Scientist: The target is a phage gp6-like head-tail connector protein: MDKEHIVNQVKLLIPNNNENPDYDKIIDFTVDKIMNDIANYCNIPIDELPNELSTVVVNMTVQAIKVNGFLDGESATNIQSLNEGDTSVTFKPMSDIYLALQGLNPITDNYTNILNNFRRLPE

The starting minibinder is: SPEFPMTLEELEALYQMYLQTYELAVEQYEKTGNEGFIELIEIFQEAMDKTLDEMFRVMKEENQ

This is the structural model for those sequences.
Amino acid sequence: MDKEHIVNQVKLLIPNNNENPDYDKIIDFTVDKIMNDIANYCNIPIDELPNELSTVVVNMTVQAIKVNGFLDGESATNIQSLNEGDTSVTFKPMSDIYLALQGLNPITDNYTNILNNFRRLPE
Amino acid sequence: SPEFPMTLEELEALYQMYLQTYELAVEQYEKTGNEGFIELIEIFQEAMDKTLDEMFRVMKEENQ
């Protein structure tokens, strides 16, 4: 499975509309988390993940980012900004994103049945 | 059970999940014209078609 290709596909599906400065890192870390969790669940080395799972990885990554709001920004407006027509946006710190990714359990019941078809027995 | 085939309900849920991503890719392609979405549309269309074929196979087995 080619991680760079997966990342590019996720970026197409979730463009950087909010101009988050950490956009590339957030996509990259989320794809890594999803691929590692699938690899661990299936007992497959990450570099041996079958290409048939690429649609699952893309879909889980998009869902995780959207549901958890990893790219979301909060508009912060001060009186001076309103007078000039400017609005500032505050994004979640990368430390918060990283902690959220460490605690994320992305493999829900909808995915376990698909992934069970790829599981390898322990050696 | 991790070794049992998917039920029709599970296959329908999977189909709907792929359909949501397919529709997002189509919408973005229509909006932007970015040809990178063509591959996304194709791979998710294929995933949907395979899921639908599996649903038909399970329905036939349940009617036996």

All effects on binding here are computed estimates, and experiments would be needed to confirm them.

What happens if the binder changes N to S at position 34, F to L at position 37, E to R at position 39 and L to F at position 40?

Colleague: That is expected to reduce affinity, and the mutant has no reliable placement. In the parent sequence, N34 grazes target L12, F37 rests on it, E39 hydrogen-bonds to target H5, and L40 sits against target Q9, L12 and L13. Any of these mutations could be responsible.

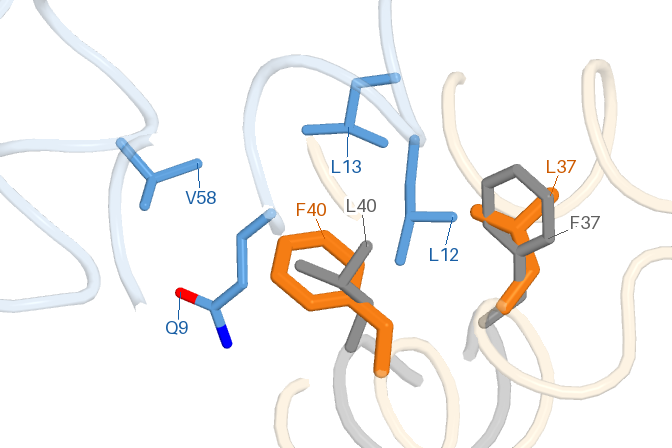
Binder L to F at position 40 and F to L at position 37 near target Q9, L12 and L13, with old side chains gray, new ones orange and target residues blue. The close-ups each come from a single predicted structure, whose polar contacts are dashed; the description keeps to bonds found in a majority of the models.

Scientist: What about A to Q at position 25 alone?

Colleague: It is expected to reduce affinity, leaving the binding mode uncertain. Binder A25 just brushes target L13, so a longer, polar side chain may fit poorly beside that leucine.

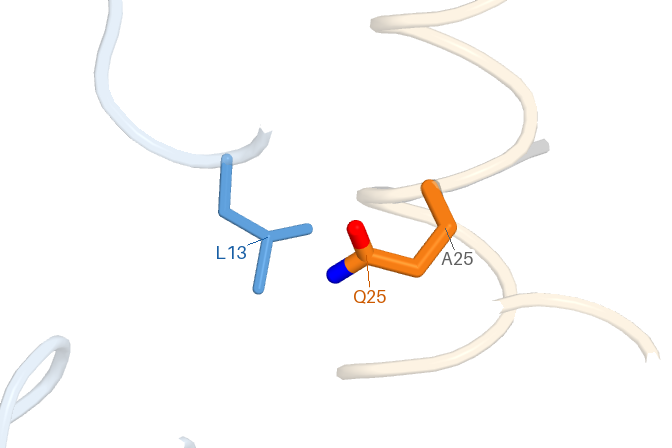
A to Q at position 25, overlaid on the parent pose by target L13.

Scientist: And M to Q at position 17, G to R at position 36 and F to S at position 37?

Colleague: Expected affinity falls, with no dependable pose. Binder M17 lies against target N110 and Y111, while G36 and F37 border target L12. Making both patches more polar may cost hydrophobic contact.

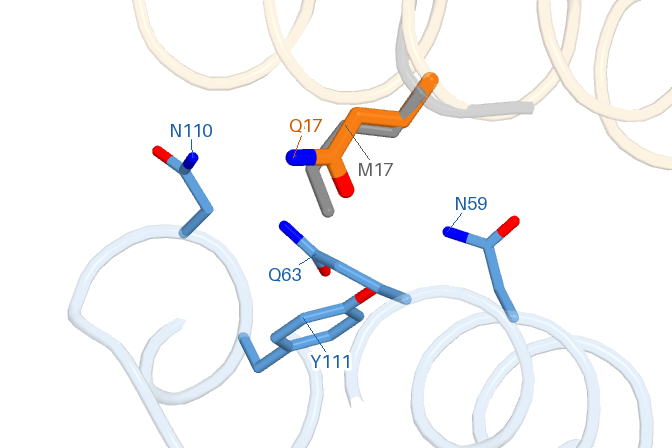
M to Q at position 17, overlaid on the parent pose near target N59, N110 and Y111.

Scientist: Take S to T at position 1, P to L at position 2, L to V at position 40 and I to S at position 43.

Colleague: Affinity is expected to stay about the same. Binder V40 keeps target Q9 and L13 but loses L12. Binder S43 only skims target T55, where I43 packs, and Y18 now meets that threonine, perhaps compensating. The mutated tip contributes little contact. The parent sequence stays.

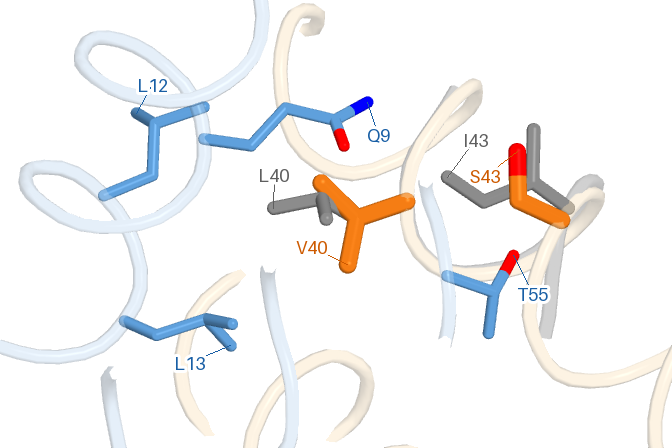
L to V at position 40 and I to S at position 43 near target Q9, L12, L13 and T55.

Scientist: How do M to L at position 17 and L to W at position 40 fare?

Colleague: They are expected to reduce affinity, and the complex is not modelled convincingly. Tryptophan may be too bulky where binder L40 meets target Q9, L12 and L13, though replacing M17 could also matter.

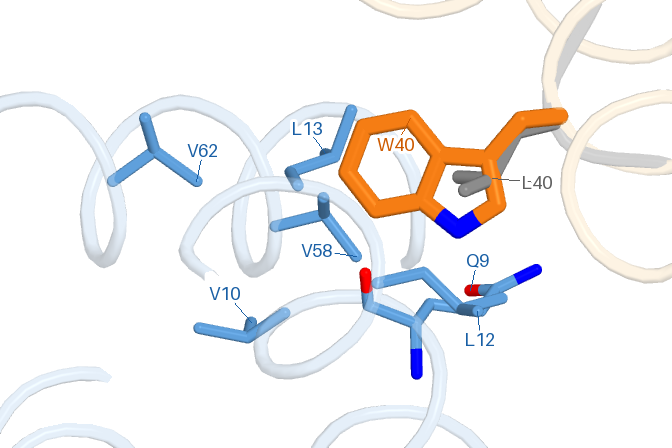
L to W at position 40, overlaid on the parent pose near target Q9, L12 and L13.

Scientist: Suppose L to W at position 40 comes with P to W at position 2 and E to T at position 10.

Colleague: Predicted affinity drops again, without a trustworthy pose. Binder P2 has no steady contact, but E10 hydrogen-bonds to target N113, which threonine may be too short to reach. Every mutant with an aromatic residue at position 40 has lost ground, always alongside other mutations.

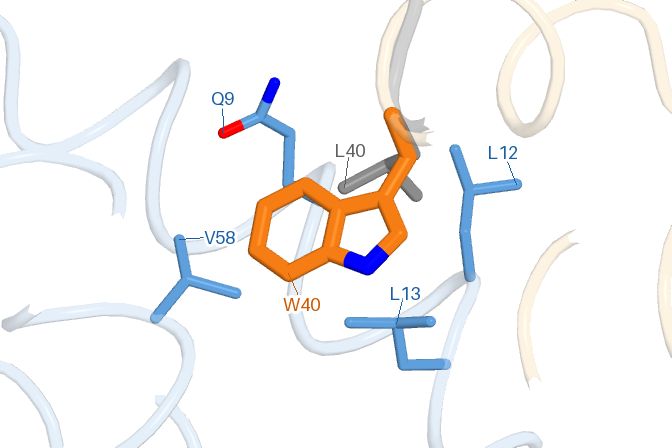
L to W at position 40, overlaid on the parent pose beside target L12, L13 and V58.

Scientist: And M to L at position 17 with E to A at position 39?

Colleague: This pair is expected to reduce affinity and leaves the placement unresolved. Alanine cannot make binder E39's hydrogen bond to target H5, and branched leucine may fit target N110 and Y111 less well than flexible methionine.

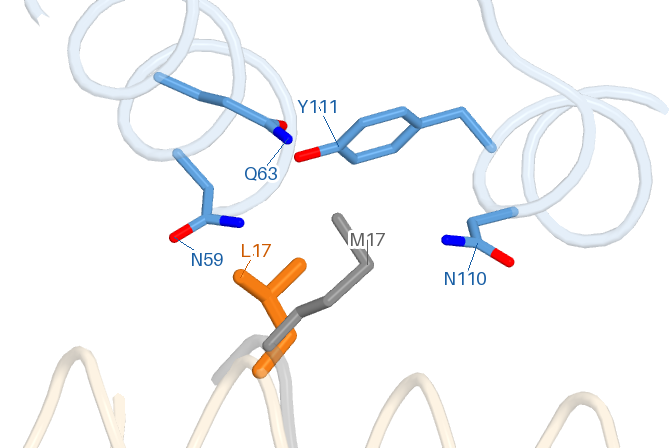
M to L at position 17, overlaid on the parent pose near target N110 and Y111.

Scientist: What do P to F at position 2 and Q to D at position 20 do?

Colleague: They are expected to enhance affinity, so this mutant becomes the parent sequence. Binder F2 lightly touches target I114 and N117, while position 20 still has no steady contact. Binder M17 loses target N110 but gains a backbone hydrogen bond to N59, and Y18 settles on target T55. The gain may therefore be indirect.

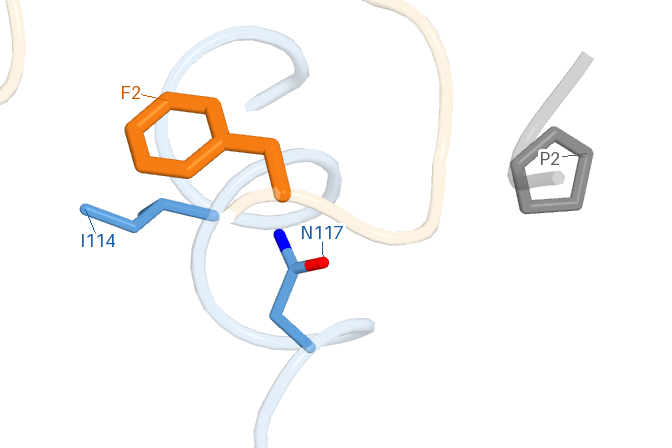
P to F at position 2 near target I114 and N117, with the old binder overlaid on the new pose.

Scientist: What about M to S at position 17 by itself?

Colleague: It is expected to enhance affinity and is carried forward. Binder S17 gives up methionine's packing on target Y111 and hydrogen-bonds to N59. Binder Y18 shifts onto that asparagine, and both Y18 and I43 lose target T55. A small hydroxyl side chain seems to suit the amide of N59, perhaps also letting the helix settle closer.

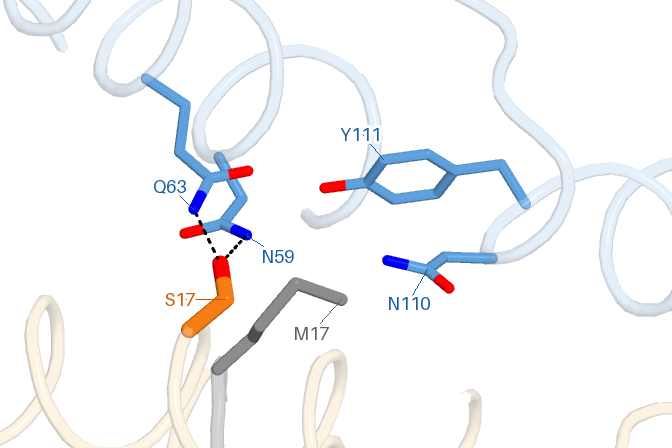
M to S at position 17 among target N59, Q63, N110 and Y111.

Scientist: How about L to F at position 24 and F to D at position 37?

Colleague: A large reduction in affinity is expected, with no credible pose. In the parent sequence, binder L24 and F37 cover target L13 and L12 respectively. The new ring may crowd one leucine, while aspartate puts a charge against the other.

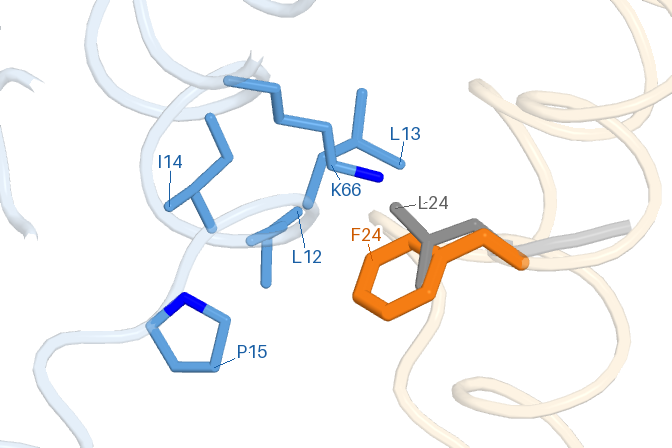
L to F at position 24, overlaid on the parent pose near target L13, P15 and K66.

Scientist: Consider S to E at position 1, A to H at position 13 and L to M at position 14.

Colleague: These are expected to reduce affinity. Binder position 1 remains free, H13 meets target N110 as alanine does, and M14 adds N110 to leucine's contacts with target Y111 and I114. The contacts don't explain the loss.

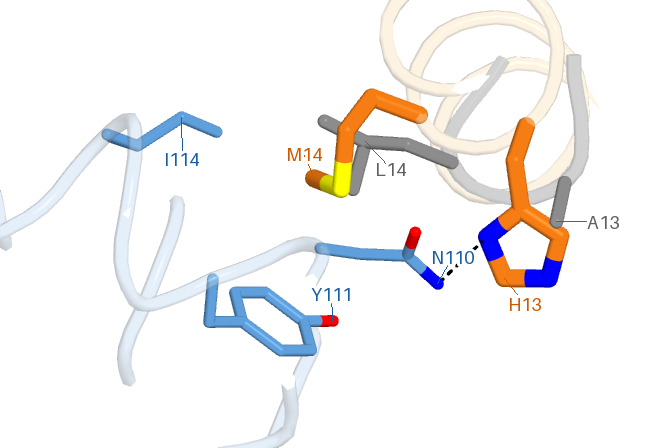
L to M at position 14 and A to H at position 13 beside target N110, Y111 and I114.

Scientist: And Y to F at position 22, F to V at position 37 and F to K at position 56?

Colleague: Together they are expected to enhance affinity, giving a new parent sequence. Binder V37 still covers target L12, while positions 22 and 56 have no steady target contact. Binder Q28 gains target L13 and P15, L24 moves from target L13 to K66, T21 loses L13, and E39 loses its bond to target H5. A smaller hydrophobic residue at position 37 may permit this shift, but its effect isn't isolated.

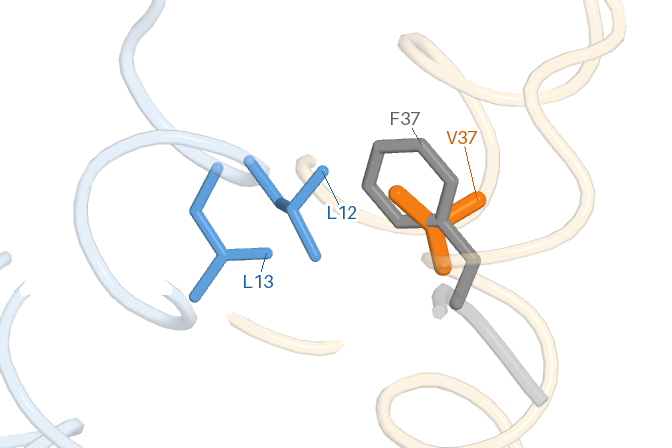
F to V at position 37 beside target L12 and L13.

Scientist: What comes of S to T at position 1, F to A at position 2, T to Q at position 21 and L to A at position 40?

Colleague: They are expected to reduce affinity sharply, and no clear pose emerges. Binder S1 only grazes target N117, but the alanines strip away side chains that cover target I114 and the Q9, L12 and L13 patch. Glutamine may also be too long to reproduce binder T21's hydrogen bond to target N59.

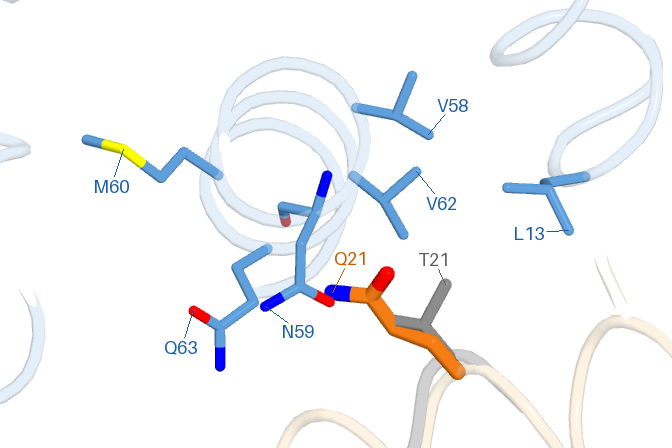
T to Q at position 21, overlaid on the parent pose near target L13, N59 and V62.

Scientist: What about M to R at position 6 and T to Y at position 21?

Colleague: Expected affinity falls steeply, with the placement in doubt. Arginine brings charge where binder M6 lies on target N110 and N113. Tyrosine keeps a hydroxyl but holds it much farther out than T21 does, probably missing target N59.

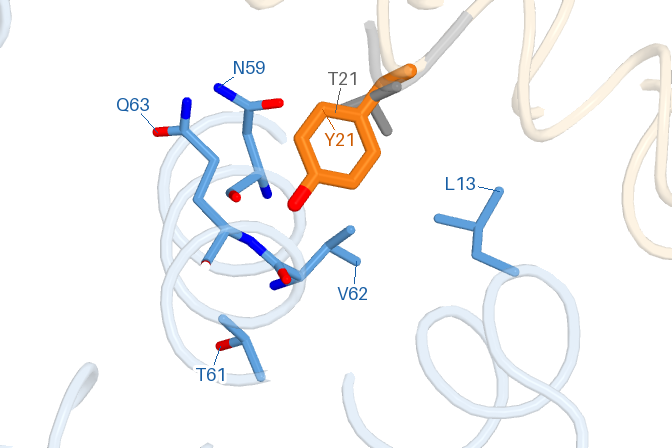
T to Y at position 21, overlaid on the parent pose near target L13, N59 and Q63.

Scientist: Take F to L at position 4, E to Q at position 10, A to E at position 25 and F to L at position 44.

Colleague: This mutant is expected to reduce affinity greatly and has no reliable pose. It removes binder F4's ring from target N113, N116 and N117, and F44's from target T55, V58 and N59. It also puts a charge beside target L13, while neutralizing binder E10 near target D109. These effects cannot be separated here.

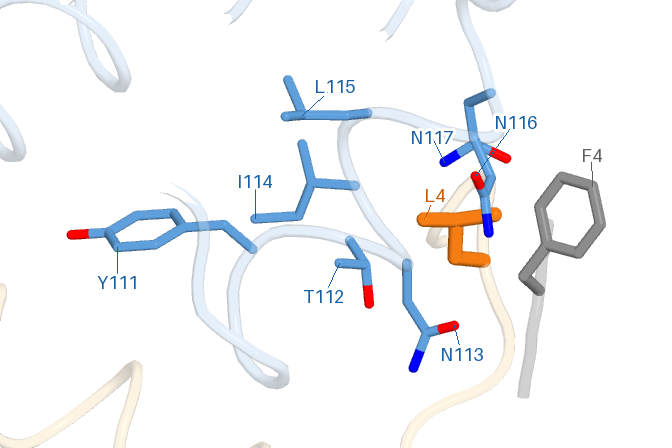
F to L at position 4, overlaid on the parent pose near target N113, N116 and N117.

Scientist: And E to H at position 10, Y to H at position 18, G to W at position 36 and F to S at position 44?

Colleague: Much weaker binding is expected, again without a settled pose. Binder E10's bond to target N113 and Y18's packing on N59 are both at risk. Tryptophan may crowd target L12, and serine cannot cover target T55, V58 and N59 as binder F44 does.

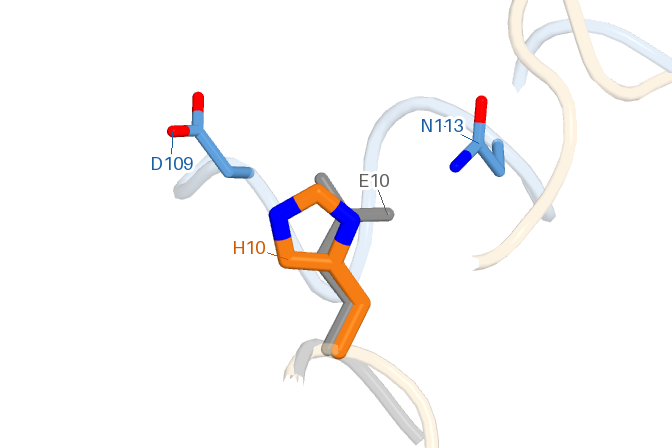
E to H at position 10, overlaid on the parent pose near target D109 and N113.

Scientist: How do F to P at position 2, E to N at position 3, F to Y at position 4 and A to F at position 13 fare?

Colleague: They are expected to enhance affinity, and all enter the parent sequence. Binder Y4 keeps a ring on target N113, N116 and N117 and gains a backbone hydrogen bond to N117, while position 3 loses its own. Binder F13 reaches target Y111 as well as N110, plausibly adding aromatic packing, although S17 loses a bond to Y111. Binder M6 moves from target N113 to I114, which position 2 vacates, so F2 seems dispensable here.

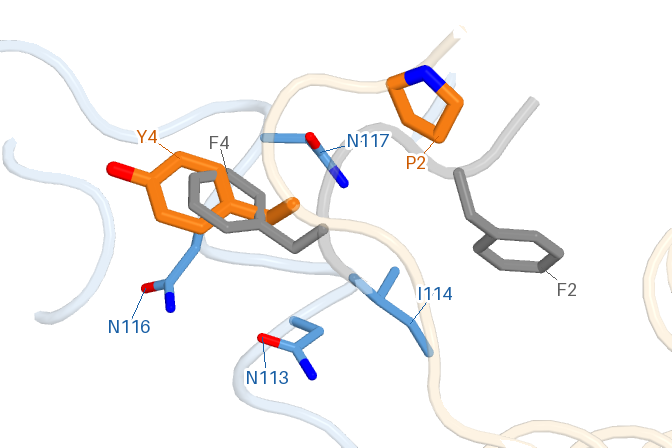
F to Y at position 4 and F to P at position 2 near target N113, I114, N116 and N117.

Scientist: What about E to Q at position 10 with L to A at position 11?

Colleague: The pair is expected to enhance affinity and is kept. Binder Q10 retains glutamate's packing on target N110 and N113 and its hydrogen bond to N113, and adds one to the backbone of D109. Unlike glutamate, its neutral amide can donate hydrogen bonds and avoids repelling that aspartate, which may explain the gain. Position 11 has no steady contact either way, while binder L14 gains target Y111 and Y18 loses T55.

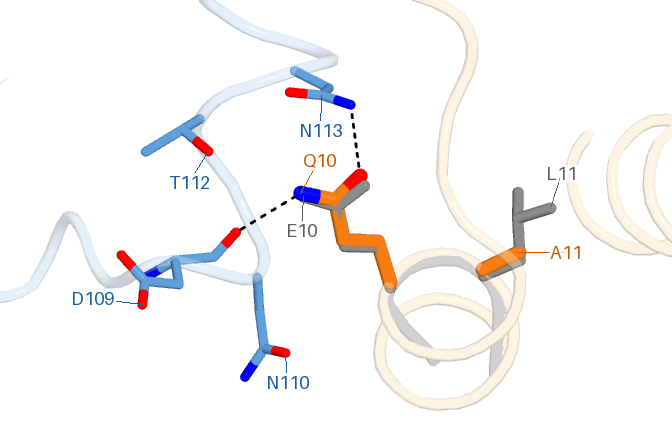
E to Q at position 10 and L to A at position 11, with target D109, N110 and N113.

Scientist: Which design is best overall?

Colleague: That mutant, with a confidently modelled interface and far better predicted affinity than the start: SPNYPMTLEQAEFLYQSYLDTFELAVEQYEKTGNEGVIELIEIFQEAMDKTLDEMKRVMKEENQ

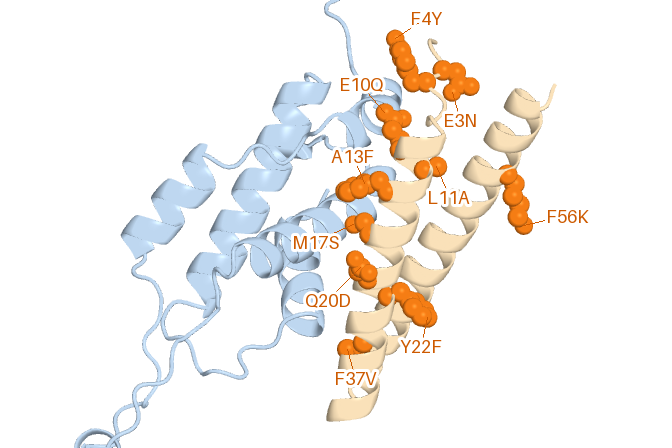
The final complex, with the target pale blue, the binder pale orange and side chains that differ from the start as orange spheres.

Scientist: So what does this target want from a binder?

Colleague: The predictions favor complementing three patches. Along target D109 to N117, they favor aromatic rings at binder positions 4 and 13, a neutral amide at 10 and leucine at 14. Around target N59, they favor small hydroxyl side chains at binder 17 and 21, flanked by Y18 and F44, with I43 on target T55. Over target L12 and L13, they favor moderately sized aliphatic residues at binder 24, 37 and 40, with Q28 reaching target P15.

They disfavor glutamine at binder position 25. Less certainly, because these mutations come in groups, they argue against large side chains at 21 and 36, aromatics at 40, polar residues at 37, and losing the rings at 4 and 44.